# Side-chain substitutions in a minibinder against YafQ

The starting design is an 84-residue minibinder that rests two helices and their connecting loop against the bacterial mRNA interferase YafQ.

Target sequence: MQKISISIWMLHVVELLANDKSLEPRHRDHPLTGDWKDHRDCHIKPDLVLIYRKPDAGRLQLVRLGSHSELRW

Starting binder sequence: QSPEDRVVILILRLAEKIRGSKRLMRKIVAILSKFVSIPPNDNDEYDSLKADTNETLDSAKEEGNPGAAEVIKIFLKIVEIFQQ

Predicted complex (target, then binder):
Amino acid sequence: MQKISISIWMLHVVELLANDKSLEPRHRDHPLTGDWKDHRDCHIKPDLVLIYRKPDAGRLQLVRLGSHSELRW
Amino acid sequence: QSPEDRVVILILRLAEKIRGSKRLMRKIVAILSKFVSIPPNDNDEYDSLKADTNETLDSAKEEGNPGAAEVIKIFLKIVEIFQQ
């Protein structure tokens, strides 16, 4: 826990999503709107963003993954 | 950022191309989690990881998911490189 690498944070969040577990409040998981309808945004870490969707009960799609600078939105 | 971290990031970004089931995604997380946990000189753990990775590859083929199979094959080659 004290030496949590970026990969451990990423894998933790993806594991929760793939098991349909709730994300902790620090991940600020929330729906997107407009062109990103049916997508969700969560913060694996403050500057590491995961955009994902669950198109149906059996699927999880990781749509975008990266830091704010890497994503350049 | 360790070499192992870069591999996990690469594989998860390639997984963006996977229209995978939640089950297959759980298997991918499991093999990546094992990968980042292996001590550098533990060949028995690398052999175990390769076995788990091949099982995950078989699952992707059974689901008819060639995109996932391709990503898992890439990961297997990376694991073989790290074991050397």
């Amino acid at each position: 826990m004290q030496k949590i690498s970026i990969s451990i944070w990423m894998l933790h969040v993806v594991e929760l999503l793939a098991n349909d577990k709730s994300l902790e409040p620090r991940h600020r998981d929330h729906p997107l709107t407009g062109d990103w309808k049916d997508h969700r945004d969560c913060h694996i870490k403050p500057d590491l963003v995961l955009i994902y969707r669950k198109p149906d009960a059996g699927r999880l799609q990781l749509v975008r993954l990266g830091s704010h600078s890497e994503l350049r939105w | 950022q360790s070499p192992e971290d870069r591999v996990v990031i690469l594989i998860l970004r390639l997984a963006e191309k996977i229209r995978g089931s939640k089950r297959l995604m759980r298997k991918i997380v499991a093999i990546l989690s094992k990968f980042v946990s292996i001590p550098p000189n533990d060949n028995d753990e690398y052999d175990s990881l390769k076995a788990d990775t091949n099982e995950t590859l078989d699952s992707a083929k059974e689901e008819g998911n060639p995109g996932a199979a391709e990503v898992i094959k890439i990961f297997l080659k990376i694991v073989e490189i790290f074991q050397q």

The binder's first helix lies along target residues Ser5, Ile6, Ser7, Met10 and Leu11 and reaches Leu65 and Glu70. Its loop passes a target strand at Val63. Its second helix covers the target's helical face from Leu11 to Asn19, along with Leu62 and the loop around Gly58.

All structures and effects on binding described here come from computational prediction, not laboratory measurement. Each candidate makes one substitution in the template, the best design so far. The substituted residue always belongs to the binder, and the residues it touches belong to the target.

1. E16I replaces a loop glutamate that rests against target Val63. The bottom line is improved predicted binding, and this candidate becomes the template. Ile16 touches Leu62, Val63 and Arg64, and binder Gly20 gains a backbone hydrogen bond with target Leu60, although binder Asp5 loses touch with Ser5 and Ile6. A branched hydrocarbon probably suits this largely nonpolar strand better than a carboxylate does.

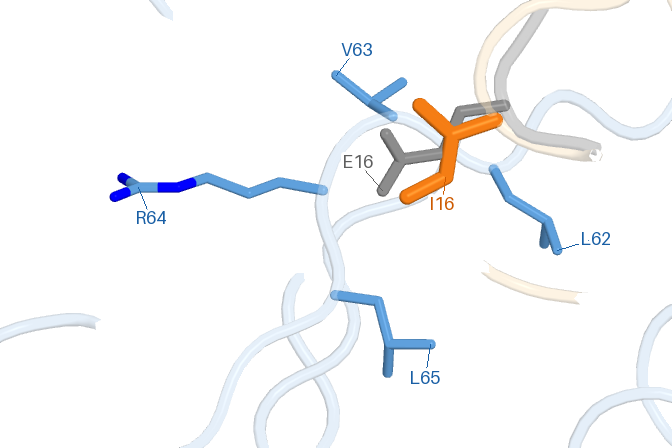
E16I beside target Leu62, Val63, Arg64 and Leu65, with the old side chain gray, the new one orange and the target's residues blue. Each close-up shows one of several predicted models, with close polar atoms joined by dashes; the text goes by what most predictions agree on, which may be fewer bonds.

2. R26N changes a second-helix arginine that touches target Ala18 and Asn19 and hydrogen-bonds to the Ala18 backbone. This variant is predicted to bind less tightly than the template. Asn26 bonds to Asn19 instead, and seems too short to reproduce the arginine's hold on Ala18.

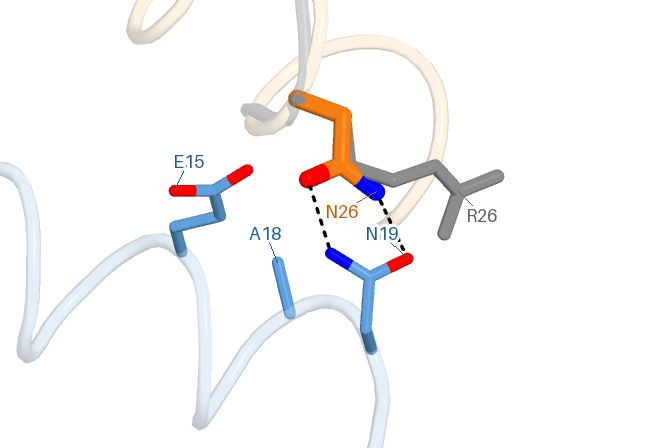
R26N with target Glu15, Ala18 and Asn19.

3. L32Y puts tyrosine in place of a second-helix leucine that meets target Leu11. Carrying it, the binder is expected to interact far more weakly than the template. No reliable bound arrangement emerges, so the new contacts are unknown. The larger ring may not fit where the leucines meet.

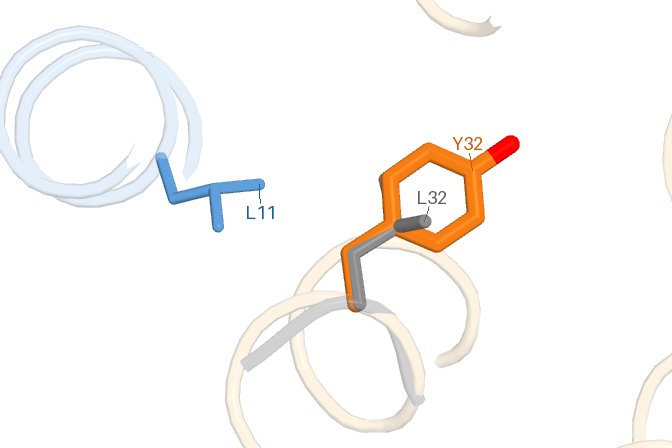
L32Y with target Leu11.

4. V8A trims a first-helix valine that sits against target Ser7 and Leu11. Next to the template, the candidate binds far worse in the prediction. Ala8 only grazes Ser7, and the backbone bond between binder Gly20 and target Leu60 disappears. Removing valine's methyl groups likely leaves a gap between the helices.

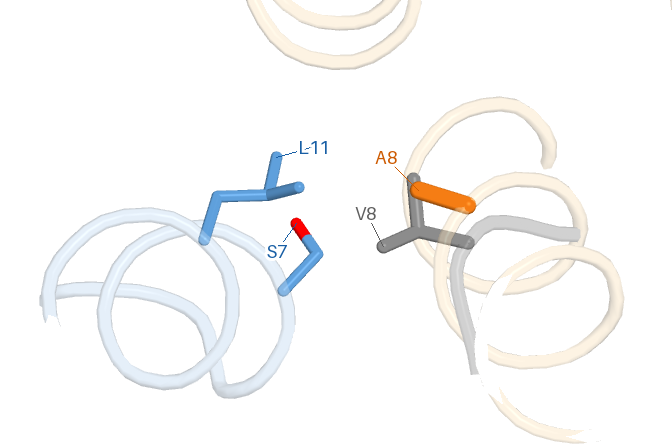
V8A with target Ser7 and Leu11.

5. D5Q alters a first-helix aspartate that touches and hydrogen-bonds to target Ser7. The computed verdict is unfavorable. Gln5 still touches Ser7 but bonds to Ser5 instead. A short, negative side chain may be better suited here, near the amino end of a target helix, where such charges are often stabilizing.

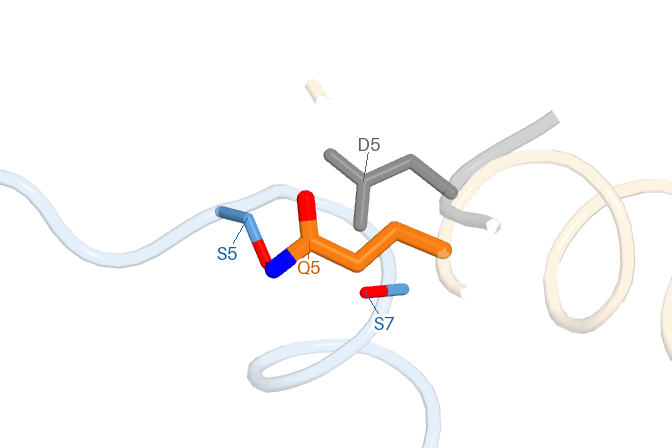
D5Q with target Ser5 and Ser7.

6. M25R exchanges a second-helix methionine that lies on target Leu60 and Leu62. The result is much poorer predicted binding. The candidate cannot be placed on the target with confidence, plausibly because burying a charge among leucines strips it of water without supplying a partner.

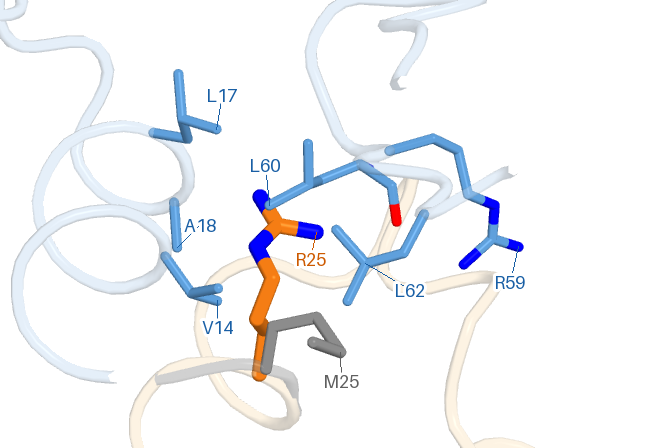
M25R, laid onto the template's pose, with target Val14, Ala18, Leu60 and Leu62.

7. M25Y offers the same pair of target leucines a tyrosine in place of methionine. This variant is modelled to bind about as tightly as the template, which keeps Met25. Tyr25 preserves contact with Leu60 and Leu62, suggesting that the patch accepts different shapes if they are uncharged and largely nonpolar.

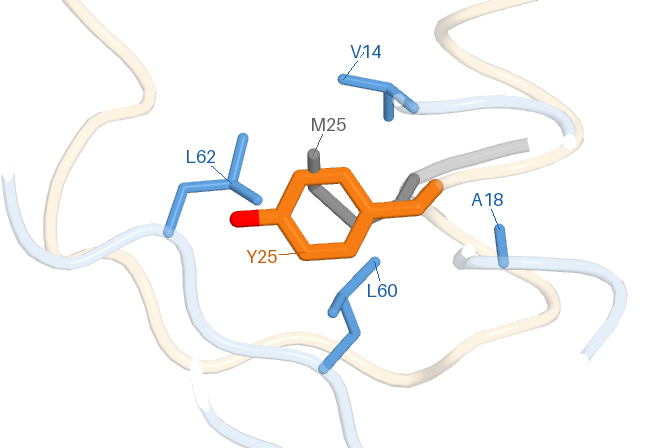
M25Y with target Val14, Ala18, Leu60 and Leu62.

8. R26I replaces the arginine that bonds to the target's Ala18 backbone and leans on Ala18 and Asn19. With isoleucine, the binder forms a weaker predicted interaction than the template. Ile26 touches both residues but has no side-chain hydrogen-bond donor, which suggests that contact alone is insufficient here.

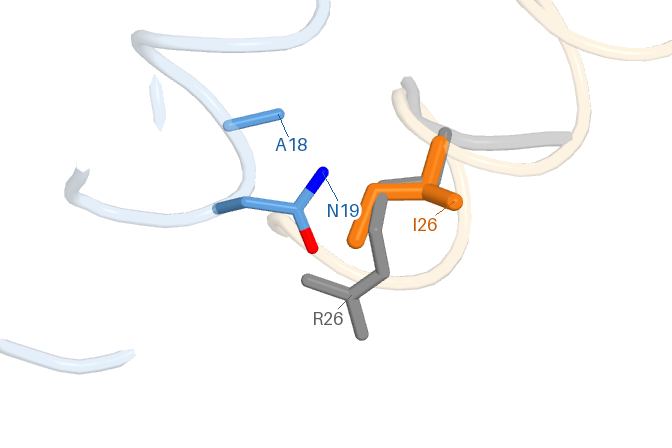
R26I with target Ala18 and Asn19.

9. V8Y enlarges the valine beside target Ser7 and Leu11. Compared with the template, this candidate is expected to bind far worse. The prediction yields no dependable complex. Since alanine also fares badly, the space probably calls for something close to valine in size.

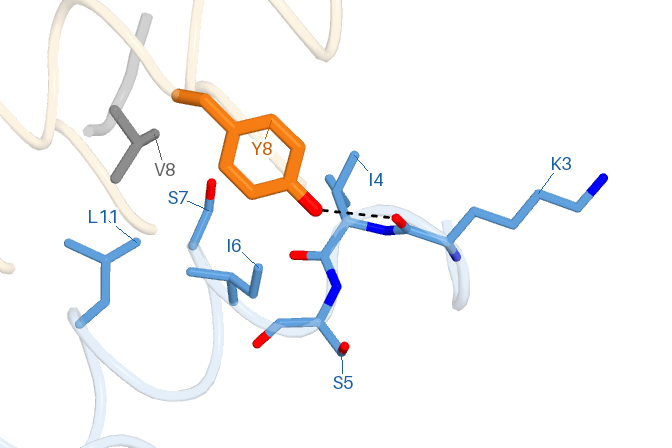
V8Y with target Lys3 through Ser7 and Leu11.

10. R13K changes a first-helix arginine that hydrogen-bonds to the backbone of target Leu65 and forms a salt bridge with Glu70. The predicted verdict is neutral, and Arg13 stays. Lys13 makes neither polar interaction but lies against Leu65, so a long, positive side chain may be enough.

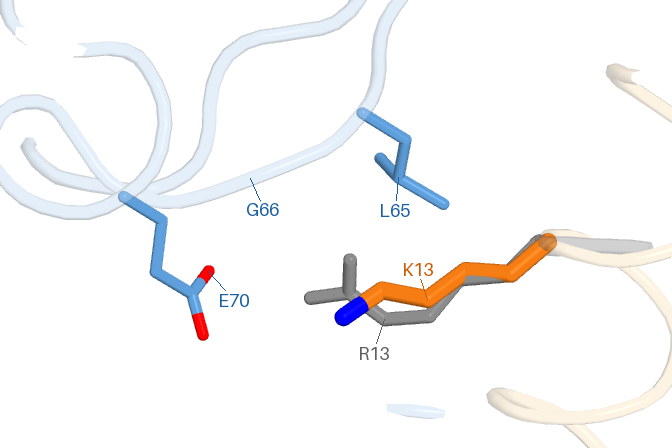
R13K with target Leu65, Gly66 and Glu70.

11. K22M replaces a second-helix lysine set among target Ala18, Asp20, Lys54 and Ala57 through Arg59, where it forms a salt bridge with Asp20 and bonds to the backbones of Ala57 and Gly58. On balance, computed binding is essentially unaffected, and Lys22 stays. Met22 keeps most neighbors and the backbone bond with Gly58, and adds Leu60. Nonpolar contact and relief from repulsion by Lys54 may offset the lost polar interactions.

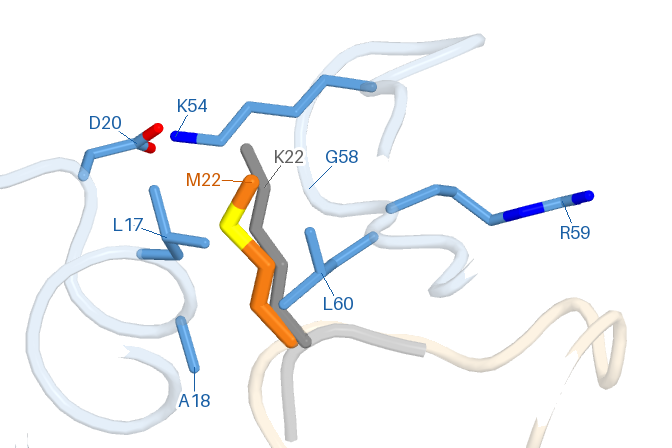
K22M with target Ala18, Asp20, Lys54 and Gly58 through Leu60.

12. K22R puts arginine in place of that lysine, between target Asp20, Lys54 and the Gly58 loop. The variant is predicted to bind far less tightly than the template. Arg22 retains the salt bridge and adds bonds to the backbones of Asp56 and Arg59, while losing touch with Ala18. These contacts do not explain so large a decline.

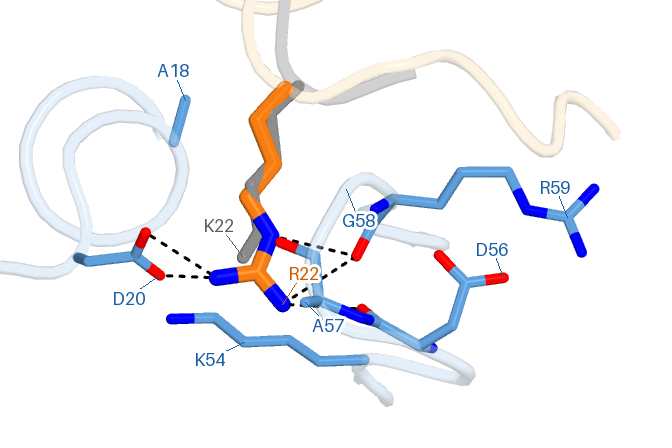
K22R with target Ala18, Asp20, Lys54 and Asp56 through Arg59.

13. R13N shortens the arginine that reaches target Leu65 and Glu70. Carrying asparagine, the binder has a weaker modelled interaction than the template. Asn13 only brushes Leu65. Given that lysine is tolerated, the likely shortfall is in reach, positive charge or both.

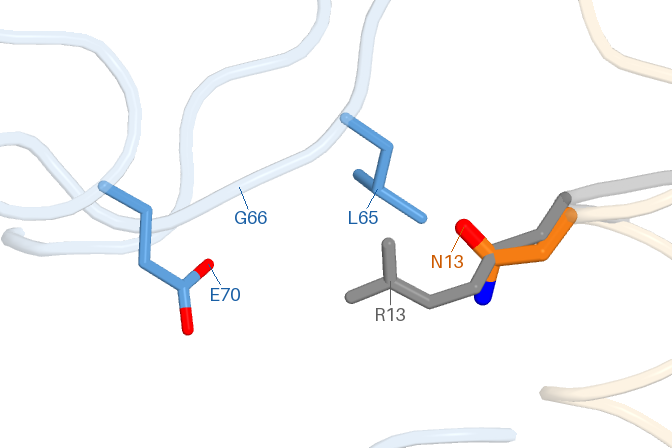
R13N with target Leu65, Gly66 and Glu70.

14. R26M substitutes methionine for the arginine at target Ala18 and Asn19. Against the template, its predicted binding is far worse. Met26 touches Glu15, Ala18 and Asn19 without bonding to the Ala18 backbone, and binder Val29 loses contact with Glu15. The missing bond probably matters again, though the contacts do not clearly explain why the decline exceeds that with isoleucine.

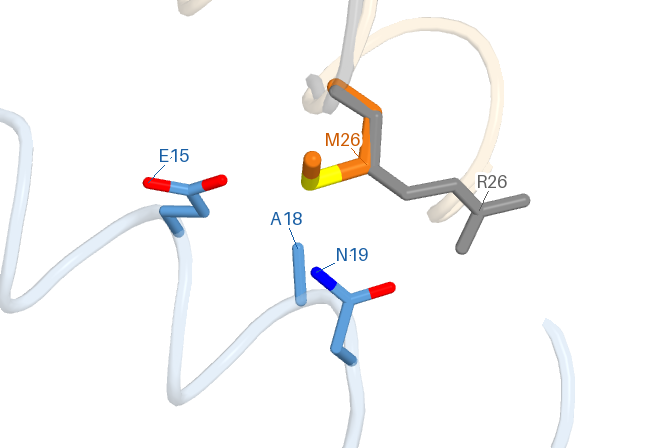
R26M with target Glu15, Ala18 and Asn19.

15. R19I changes a loop arginine that only skims target Arg59. The computed verdict is favorable, and R19I joins E16I in the template. Ile19 makes just light contact with Leu60, Gln61 and Leu62, but binder Lys17 now meets target Val63, and binder Met25 reaches target Val14 and Ala18. The benefit may be indirect, arising from how the loop seats its neighbors.

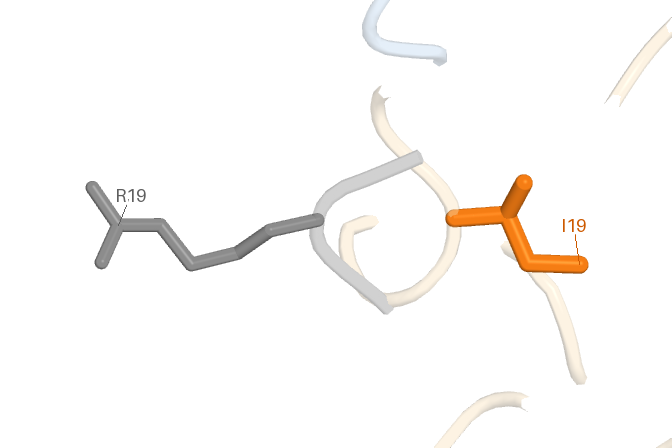
R19I, with the Arg19 binder laid onto the candidate's pose and no target residue close enough to be drawn.

16. R26A cuts back the arginine that touches target Asn19 and bonds to the Ala18 backbone. The upshot is poorer predicted binding. Ala26 scarcely reaches either residue. Every replacement tried here loses the bond to Ala18, supporting the inference that this bond is an important part of arginine's contribution.

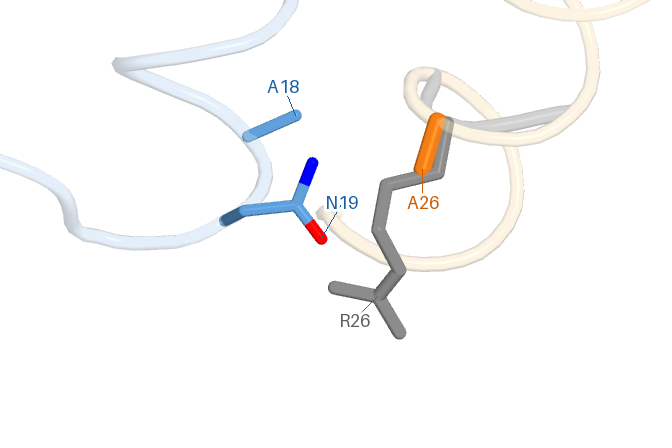
R26A with target Ala18 and Asn19.

17. S21T adds a methyl group to a loop serine in glancing contact with target Gly58, Arg59 and Leu60. This variant is expected to bind about as tightly as the template, so Ser21 remains. Thr21 touches the same residues just as lightly, and the added methyl apparently has little to engage.

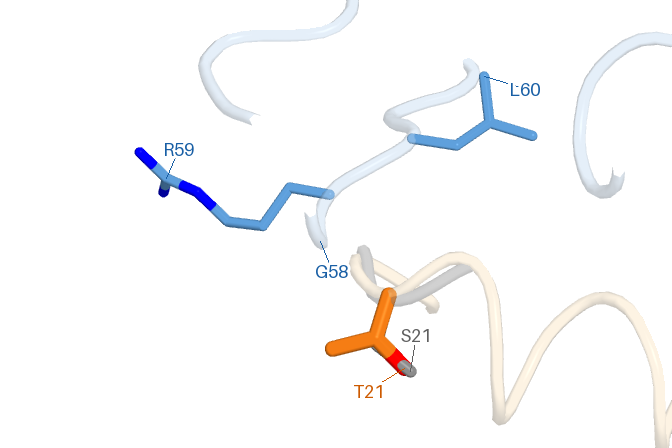
S21T with target Gly58, Arg59 and Leu60.

18. V29M lengthens a second-helix valine that, in the current template, rests on target Val14 and Glu15. Next to the template, the candidate is predicted to bind worse. Met29 keeps Val14 but trades Glu15 for Leu11. A compact side chain may fit between these helices better than a long, flexible one.

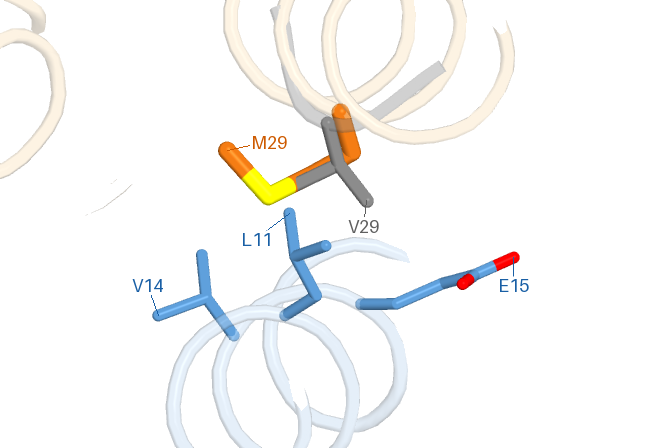
V29M with target Leu11, Val14 and Glu15.

19. G20I replaces the loop glycine whose backbone hydrogen-bonds to that of target Leu60. The modelled verdict is favorable, and G20I enters the template. Ile20 keeps that bond, and the contact changes lie elsewhere. The backbone of binder Lys17 bonds to target Gln61, binder Ile16 regains Arg64, and binder Ile19 meets Pro55, while binder Lys17 and Lys22 lose contact with Val63 and Leu60, respectively. Isoleucine restricts the backbone more than glycine does and may steady the loop along the strand.

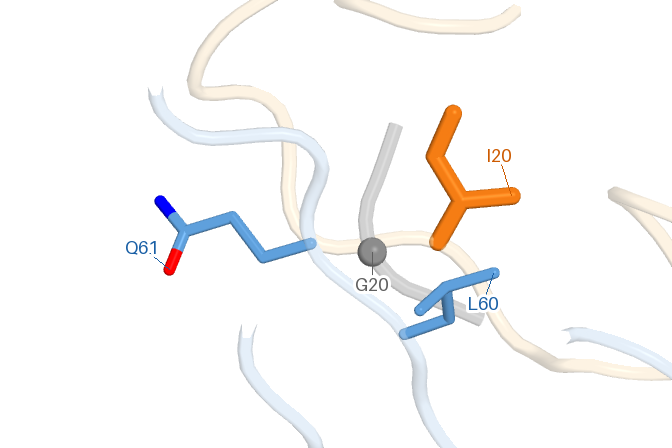
G20I with target Leu60 and Gln61.

The best design overall is candidate 19, which carries E16I, R19I and G20I. Its interface is predicted with confidence, and its computed binding is far better than that of the starting design.

Final binder sequence: QSPEDRVVILILRLAIKIIISKRLMRKIVAILSKFVSIPPNDNDEYDSLKADTNETLDSAKEEGNPGAAEVIKIFLKIVEIFQQ

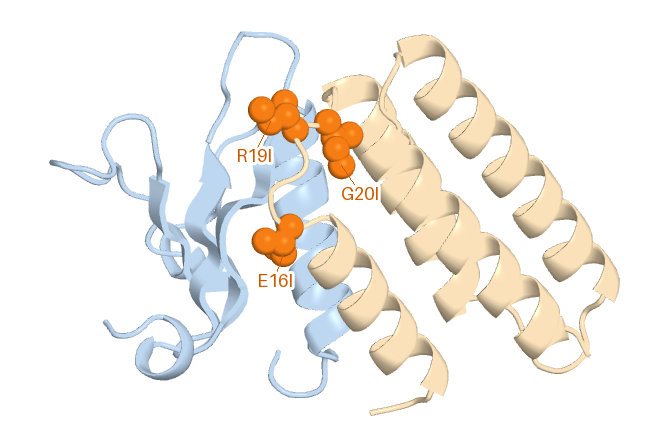
The whole final complex, with the target pale blue, the binder pale orange and the side chains changed by E16I, R19I and G20I as orange spheres.

Against YafQ, the predictions favor a binder loop that makes backbone hydrogen bonds along the target stretch from Leu60 to Arg64, with isoleucine at binder positions 16, 19 and 20. Ile16 covers the strand directly, while the other two may act mainly through loop shape. On the binder's helices, they favor closely fitted nonpolar side chains: Val8, Val29 and Leu32 around target Leu11 and Val14, and methionine or tyrosine at position 25 against Leu60 and Leu62. Binder Ile9 and Leu12 also cover target Met10, though no candidate tests them.

Among the binder's polar positions, the predictions prefer Asp5 beside target Ser7, arginine or lysine at 13 to reach Leu65, and Arg26 to bond to the Ala18 backbone, while position 22 accepts lysine or methionine. They argue against tyrosine at 8 or 32, alanine at 8, methionine at 29, arginine at 22 or 25, glutamine at 5, a short side chain at 13, and giving up the arginine at 26.